# A nanobody against an alphaproteobacterial host attachment protein

Target, host attachment protein from Alphaproteobacteria: MLRDFADRITWVAVADGEKALILKNEDTDARPALRVLSATEIDNPPARAQGTSRPGRMNDGRAGGARKSSFDETDFHRLAETQFARELSARLNRAALCDAFDRLIIIAPPATLGELRLHYHTELKSRLTAEIDKDLTGSPVEDIERHVASALAAAG

Starting nanobody, numbered sequentially along the chain: QVQLVESGGGLVQAGGSLRLSCAASGFTISKSGMHWYRQAPGKEREWVAAINSNGSSTHYADSVKGRFTISRDNAKNTVYLQMNSLKPEDTAVYYCNVLNVDGPPGLVSYWGQGTQVTVSS

Computed backbone of the complex, before any changes:
């Protein structure tokens, strides 16, 4: 497989289960300068914040284990994160299918990466340069740029 | 105001052909990738085809490869889907979609209202 050294468009997706930034590198691989293309976020309070009021059947002493109802508040939180990751992958797939980027770096915690991977189109996979299993959604852009520079150097 | 208007749907016998058009207004498609999707009754919307901004790259779902061709005429601000060798399972509402990746508000997706394609056996 041959790789072209021409000016390649590099995108970076930085995500967790509730927030995502999609950024474009506007400078070199060694000294990236990232510009935000998209910022999305969902309102998905943590399960403990939602679980301070217990489900009405917890009094039976076998909450979660006794039931198939899936009304466990942890289940709702995970469903929202799963749906968020699926939509993020769909957006990235659509962009890859139209040649919006030549290379993609994804930075996300392992659970988010695992969910994203379930939905990659082959055109996205072929452009995936690195996956970095960190939550950098709250990090200064300079930290993100440093991780990106390291990943691009390792890829060659 | 951004609008996408699909046309060219209709009733056709199996083995026949149709050409769908997607006319854009309120923006110029020449810098945008374009997609066709379809949705059969009771099913999830599925991706059909994609074309990049200058038309140099096209992609197709396996179920339509060799039968459907996506094309664009940037001067007419229009995207087409030529559908040949149609099968009853191609029956669906067909939607065009644009993903704007440059300019504010960045990475914005627009959809048309759809056009019905019905393929009789």
């Amino acid at each position: 497989m041959l790789r072209d050294f021409a000016d390649r468009i590099t995108w970076v997706a930085v995500a967790d289960g509730e927030k995502a930034l999609i950024l474009k590198n506007e400078d070199t691989d060694a000294r990236p300068a990232l510009r935000v293309l998209s910022a999305t976020e969902i309102d998905n309070p943590p399960a403990r914040a939602q679980g301070t009021s217990r489900p009405g059947r917890m009094n039976d002493g076998r909450a979660g284990g006794a039931r198939k109802s899936s009304f466990d508040e942890t289940d709702f939180h995970r469903l929202a994160e799963t749906q968020f990751a699926r939509e993020l992958s769909a957006r990235l797939n659509r962009a890859a299918l139209c040649d919006a980027f030549d290379r993609l770096i994804i930075i996300a915690p392992p659970a988010t990466l695992g969910e994203l991977r379930l939905h990659y189109h082959t055109e996205l996979k072929s452009r995936l340069t690195a996956e970095i299993d960190k939550d950098l959604t709250g990090s200064p852009v300079e930290d993100i740029e440093r991780h990106v520079a390291s990943a691009l150097a390792a890829a060659g | 105001q951004v609008q996408l208007v699909e046309s060219g749907g209709g009733l056709v016998q199996a083995g026949g052909s149709l050409r769908l058009s997607c006319a854009a207004s309120g923006f110029t498609i020449s810098k945008s990738g374009m997609h066709w999707y379809r949705q059969a009754p009771g099913k999830e919307r599925e991706w059909v085809a994609a074309i990049n901004s200058n038309g140099s790259s096209t992609h197709y779902a396996d179920s339509v490869k060799g039968r459907f061709t996506i094309s664009r005429d940037n001067a007419k601000n229009t995207v087409y889907l030529q559908m040949n060798s149609l099968k009853p399972e191609d029956t669906a509402v067909y939607y065009c979609n644009v993903l704007n990746v440059d300019g504010p508000p960045g990475l914005v997706s627009y959809w048309g209202q759809g056009t019905q394609v019905t393929v009789s056996s």

All structures and outcomes here were predicted by computation, and none was tested experimentally.

## CDR2 and CDR3 at target D99 and W11

The first variant carried S57T in CDR2, where serine hydrogen-bonded to target D99. Predicted affinity was essentially unchanged, and the change was not kept. Threonine retained the bond and added some packing against D99, apparently too little to matter.

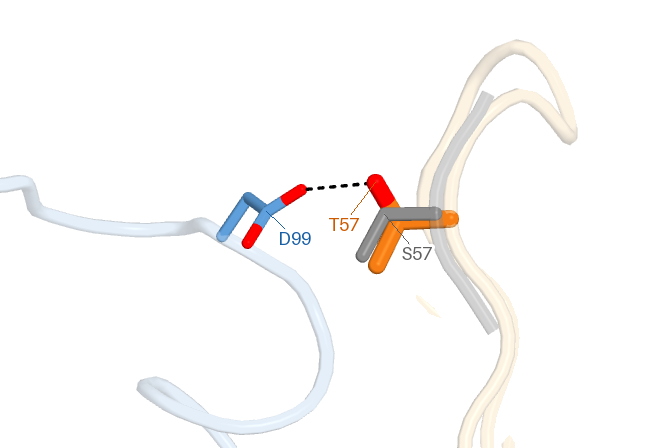
S57T beside target D99, with the old side chain in gray, the new one in orange and target residues in blue. In every panel, a dashed line is a polar contact in that particular model; only those that persist from model to model count as bonds in the text.

Next came S57R/N97E/L107K. Besides the bond from S57, this involved two CDR3 residues: N97, which grazed target R94, and L107, which rested on target W11, I22 and S38. The variant was far inferior by the score, and no reliable pose emerged. Placing a charged lysine on a largely nonpolar patch was a plausible cause, though three changes shared the blame.

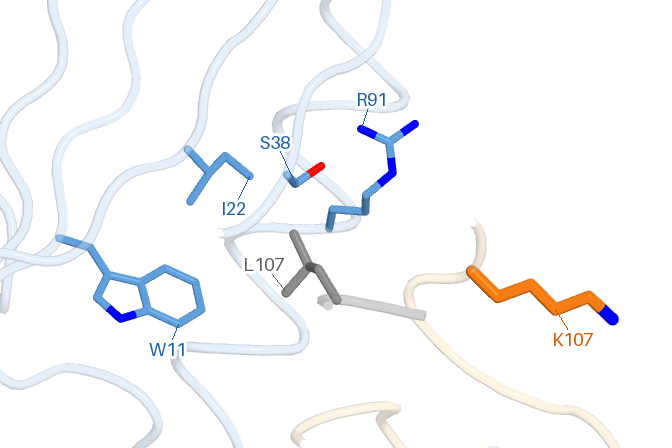
L107K near target W11, I22, S38 and R91, with the variant superimposed on the earlier design's pose.

V101N/S109I altered two CDR3 residues, a valine lying against target W11 and a serine just brushing target R94. Predicted affinity fell. N101 still touched W11, and I109 packed against target R91. A polar amide may have suited the indole ring less well, or isoleucine may have been a poor partner for the arginines.

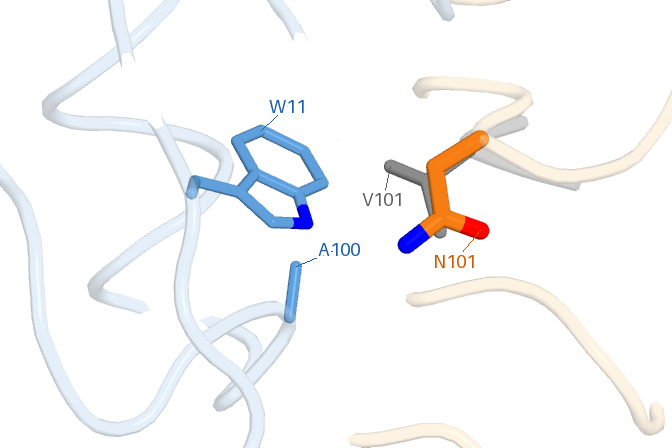
V101N with target W11 and A100.

In L99S/V101G, the residues replaced were L99 of CDR3, which contacted target R94 and A95, and the same valine on target W11. This variant was expected to be a much weaker binder, and its placement was uncertain. Shrinking both side chains probably removed too much nonpolar surface, and glycine may also have loosened the loop.

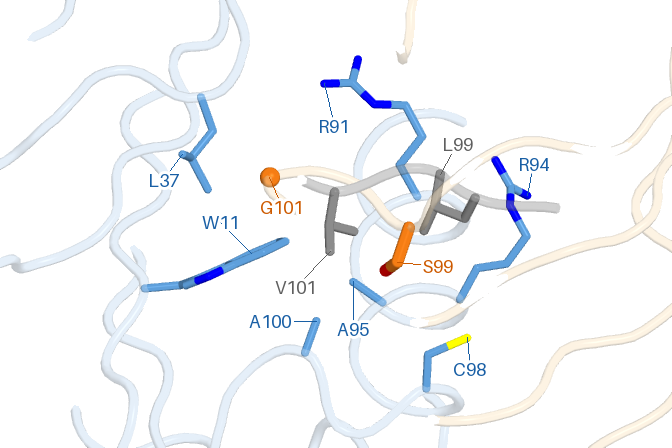
L99S/V101G among target W11, L37, R91, R94, A95, C98 and A100.

S57T/V101I/G106A revisited the residues on target D99 and W11 and also replaced a CDR3 glycine that scarcely reached target L37. The combination was predicted to improve binding and became the best design so far. T57 bonded to and packed against D99, I101 stayed on W11, and A106 now met L37, although binder A50 drew away from target L97. Since S57T alone had been neutral, the gain probably came from the extra nonpolar surface at 101, 106 or both.

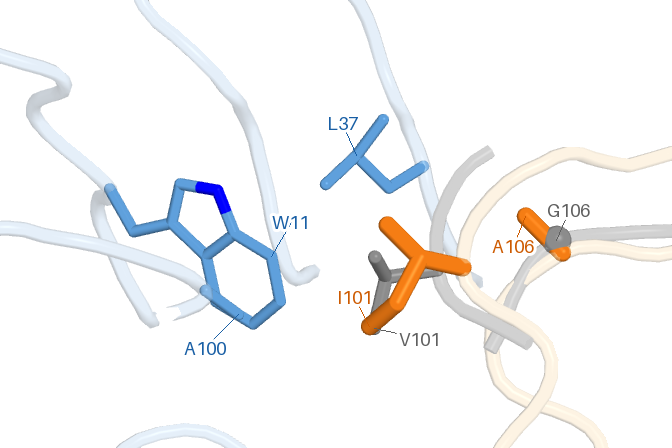
V101I and G106A with target W11, L37 and A100.

## The helix face around target R94

Building on that design, N97H/L99F/A106R enlarged three CDR3 residues: N97 at the edge of target R94, L99 on target A95 and A106 on target L37. Predicted affinity dropped sharply, and the complex could not be modelled with confidence. Crowding by the rings or a charge against L37 might have been responsible.

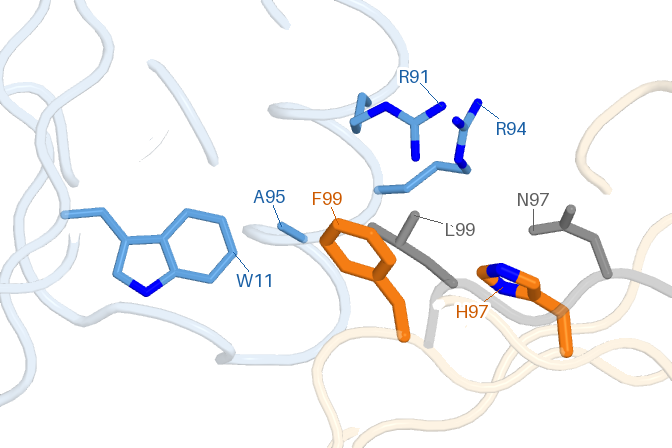
L99F and N97H near target W11, R91, R94 and A95.

A50L/L99W replaced a CDR2 alanine in faint contact with target L97 and C98, together with the leucine on target A95. It was predicted to impair binding severely. L50 reached target R94, L97 and C98, and W99 lay on target W11 and L37, but the nanobody shifted. Binder H35 and Y37 both lost their hydrogen bonds to R94. The added bulk seemed to buy new contacts at the expense of more valuable ones.

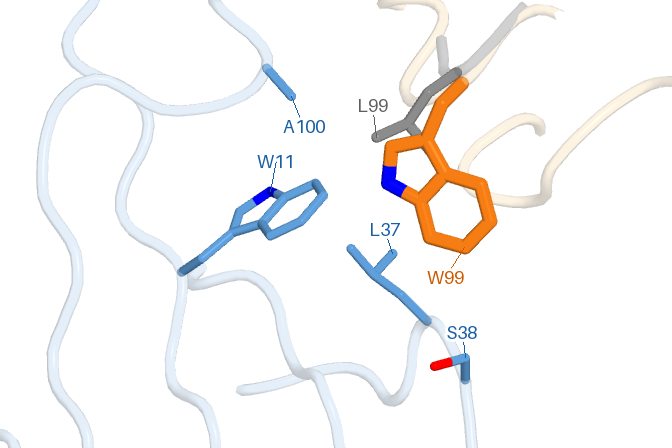
L99W with target W11, L37, S38 and A100, the old binder superimposed on the new pose.

The next variant was H35D/A106T. In CDR1, H35 hydrogen-bonded to the backbone of target R94 and packed against that residue, L97 and C98, while A106 touched target L37. A much weaker binder was expected. D35 formed a salt bridge with R94 but gave up the backbone bond and the other two contacts, and T106 hardly reached L37. The pose moved, separating binder Y37 from R94 and breaking a salt bridge between binder E44 and target R86. The new ion pair apparently could not replace histidine's fit, although threonine may have contributed to the loss.

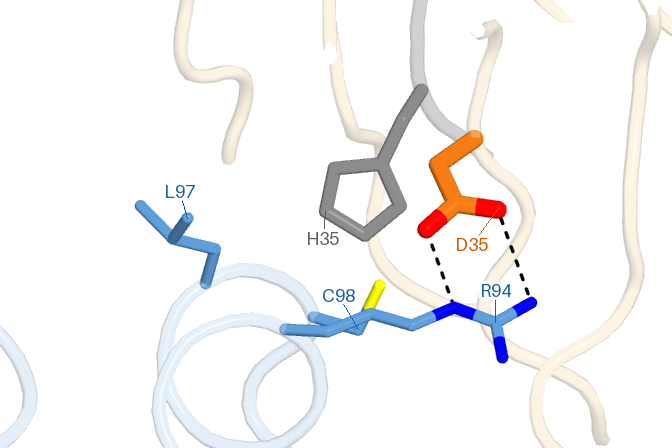
H35D with target R94, L97 and C98.

## The end of the helix and target D99 and A100

I101L exchanged the isoleucine on target W11 for its isomer. The variant was level by the score, so isoleucine stayed. Leucine packed against target A100 instead, suggesting that either nonpolar contact could serve.

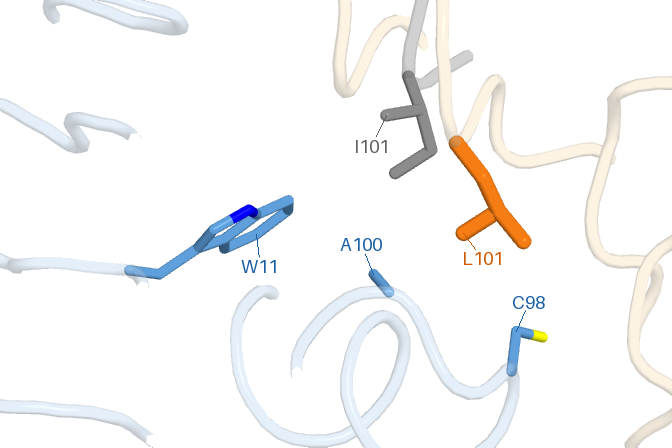
I101L with target W11, C98 and A100.

G33Y/N97Y put tyrosines in place of a CDR1 glycine that skimmed target C98 and the asparagine beside target R94. Predicted affinity fell steeply, with no dependable pose. The slight original contacts may have concealed how little room there was for large rings.

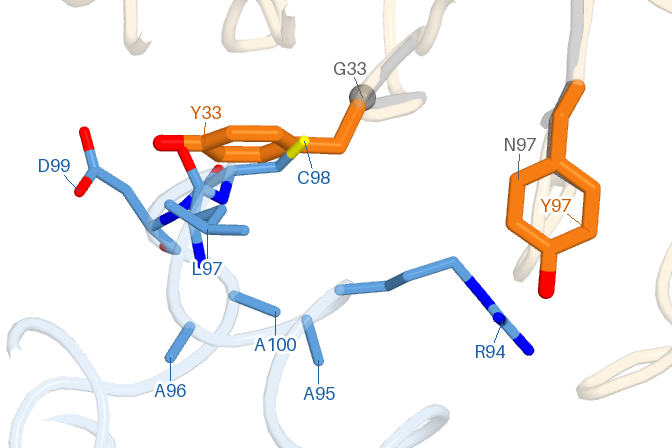
G33Y/N97Y along target R94 to A100, with the variant superimposed on the earlier design's pose.

I101K again replaced the isoleucine on target W11. This single change was far inferior by the score. Lysine touched target A100 but brought its positive charge close to target R3, and the binder lost both the Y37 hydrogen bond to target R94 and the E44 salt bridge to target R86. Because leucine had also left W11 without penalty, the charge was the likelier problem.

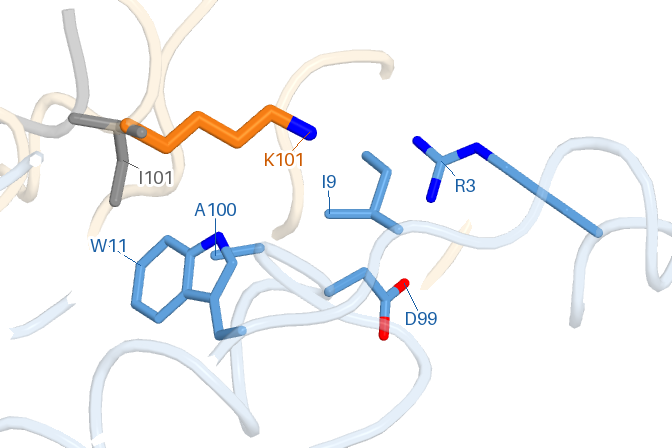
I101K with target R3, I9, W11, D99 and A100.

N52T/T57N changed both CDR2 residues that hydrogen-bonded to and packed against target D99, with N52 also touching target C98. The pair was predicted to impair binding greatly. T52 kept the packing but lost its bond, while N57 kept the bond but lost its packing. A new backbone hydrogen bond from binder L107 to target R91 did not compensate. Threonine at 52 may have been too short to reach the carboxylate.

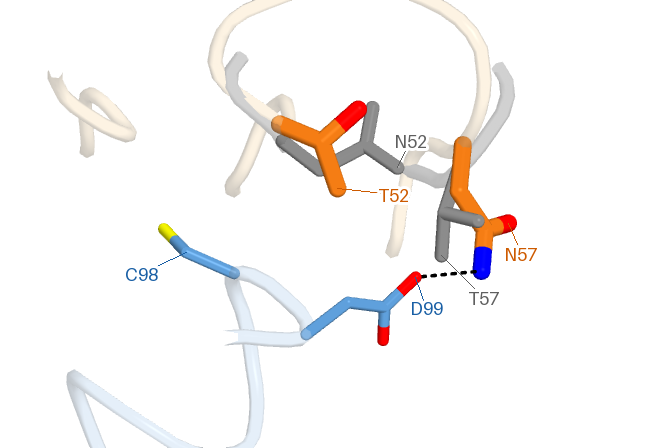
N52T/T57N with target C98 and D99.

## The flanks of the helix

H59Y/L99H/S109E involved a CDR2 histidine lying on target L97 and E123, the leucine on target A95 and the serine near target R94. The variant was expected to bind far more weakly and yielded no trustworthy pose. With no contacts to inspect, the cause remained open, although every variant that replaced L99 had fared badly.

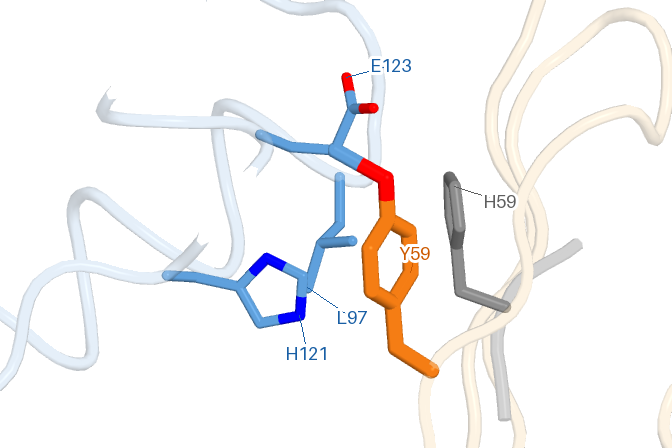
H59Y with target L97, H121 and E123.

P105D/L107F changed a CDR3 proline with no consistent target contact and the leucine on target W11, I22, L37 and S38. Predicted affinity rose, making this the best design so far. F107 spanned from strand residues W11, I22 and S38 to helix residues R91, L92 and A95 of the target, while binder I101 left W11. D105 made no lasting contact. The ring probably filled the space between strands and helix more fully, though an effect of D105 on the loop could not be excluded.

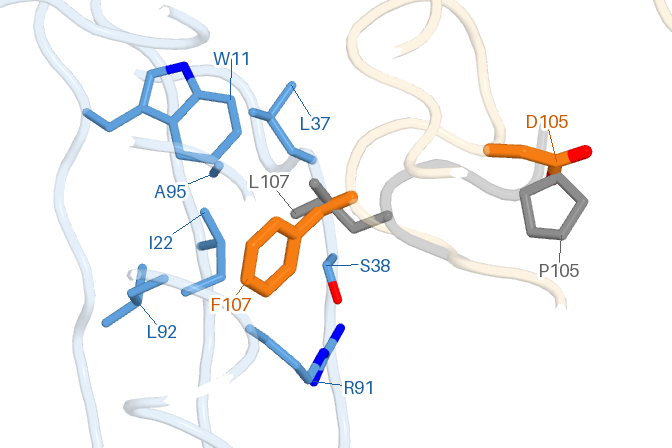
L107F and P105D with target W11, I22, L37, S38, R91, L92 and A95.

S109E was then tried alone on this design, where the serine still only grazed target R94. The variant was superior by the score and was carried forward. Glutamate formed salt bridges with target R91 and R94, presumably because it had both the reach and the complementary charge. This suggested that the earlier triple variant containing it had suffered from H59Y, L99H or both.

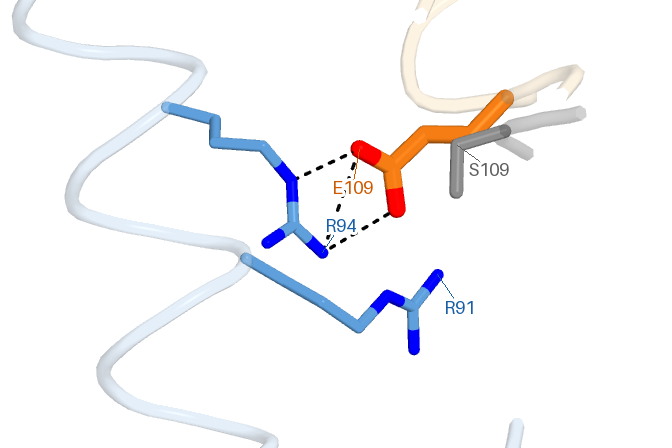
S109E with target R91 and R94.

G33P/N52D replaced the glycine near target C98 and the asparagine that touched C98 and hydrogen-bonded to target D99. Predicted affinity fell a long way, and no convincing pose was found. Aspartate would have faced another negative charge without an amide to donate the bond, and proline may have distorted CDR1.

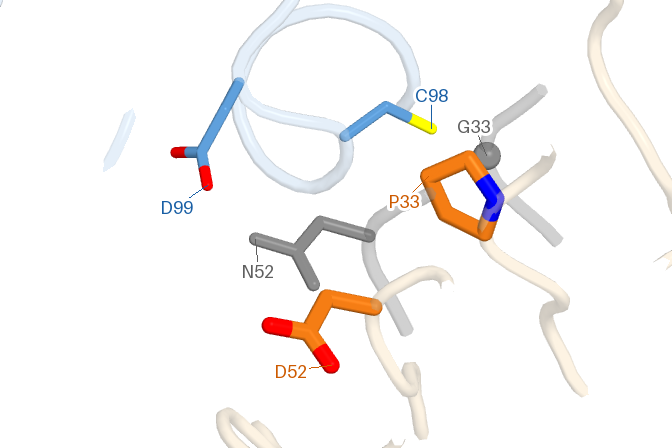
N52D and G33P near target C98 and D99.

## What the target wants

The best design overall carried S57T/V101I/P105D/G106A/L107F/S109E. It had a confidently modelled interface and was expected to be a far stronger binder than the starting nanobody.

Final sequence: QVQLVESGGGLVQAGGSLRLSCAASGFTISKSGMHWYRQAPGKEREWVAAINSNGSTTHYADSVKGRFTISRDNAKNTVYLQMNSLKPEDTAVYYCNVLNIDGPDAFVEYWGQGTQVTVSS

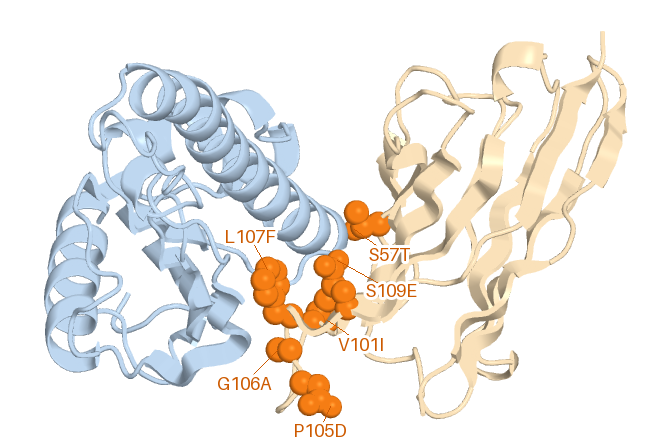
The final complex, with the target in pale blue, the binder in pale orange and the side chains that differ from the start as orange spheres.

The predictions favored a close fit to the target helix. Binder H35 and Y37 hydrogen-bonded to target R94, binder W47 and H59 covered target L97, and binder L99 lay on target R94 and A95. Target D99 was best served by hydrogen-bond donors, asparagine at binder position 52 and serine or threonine at 57.

In CDR3, the predictions favored an aliphatic residue at 101, alanine at 106 against target L37, and phenylalanine at 107 between the strands and the helix. Acidic side chains suited the basic rim, with E109 paired to target R91 and R94, E44 to target R86 and D102 to target K24.

The clearest thing to avoid was a positive charge at binder position 101. Evidence from combined changes also argued against replacing H35, N52 or L99, adding bulk at 33, 50 or 97, and putting basic residues at 106 or 107.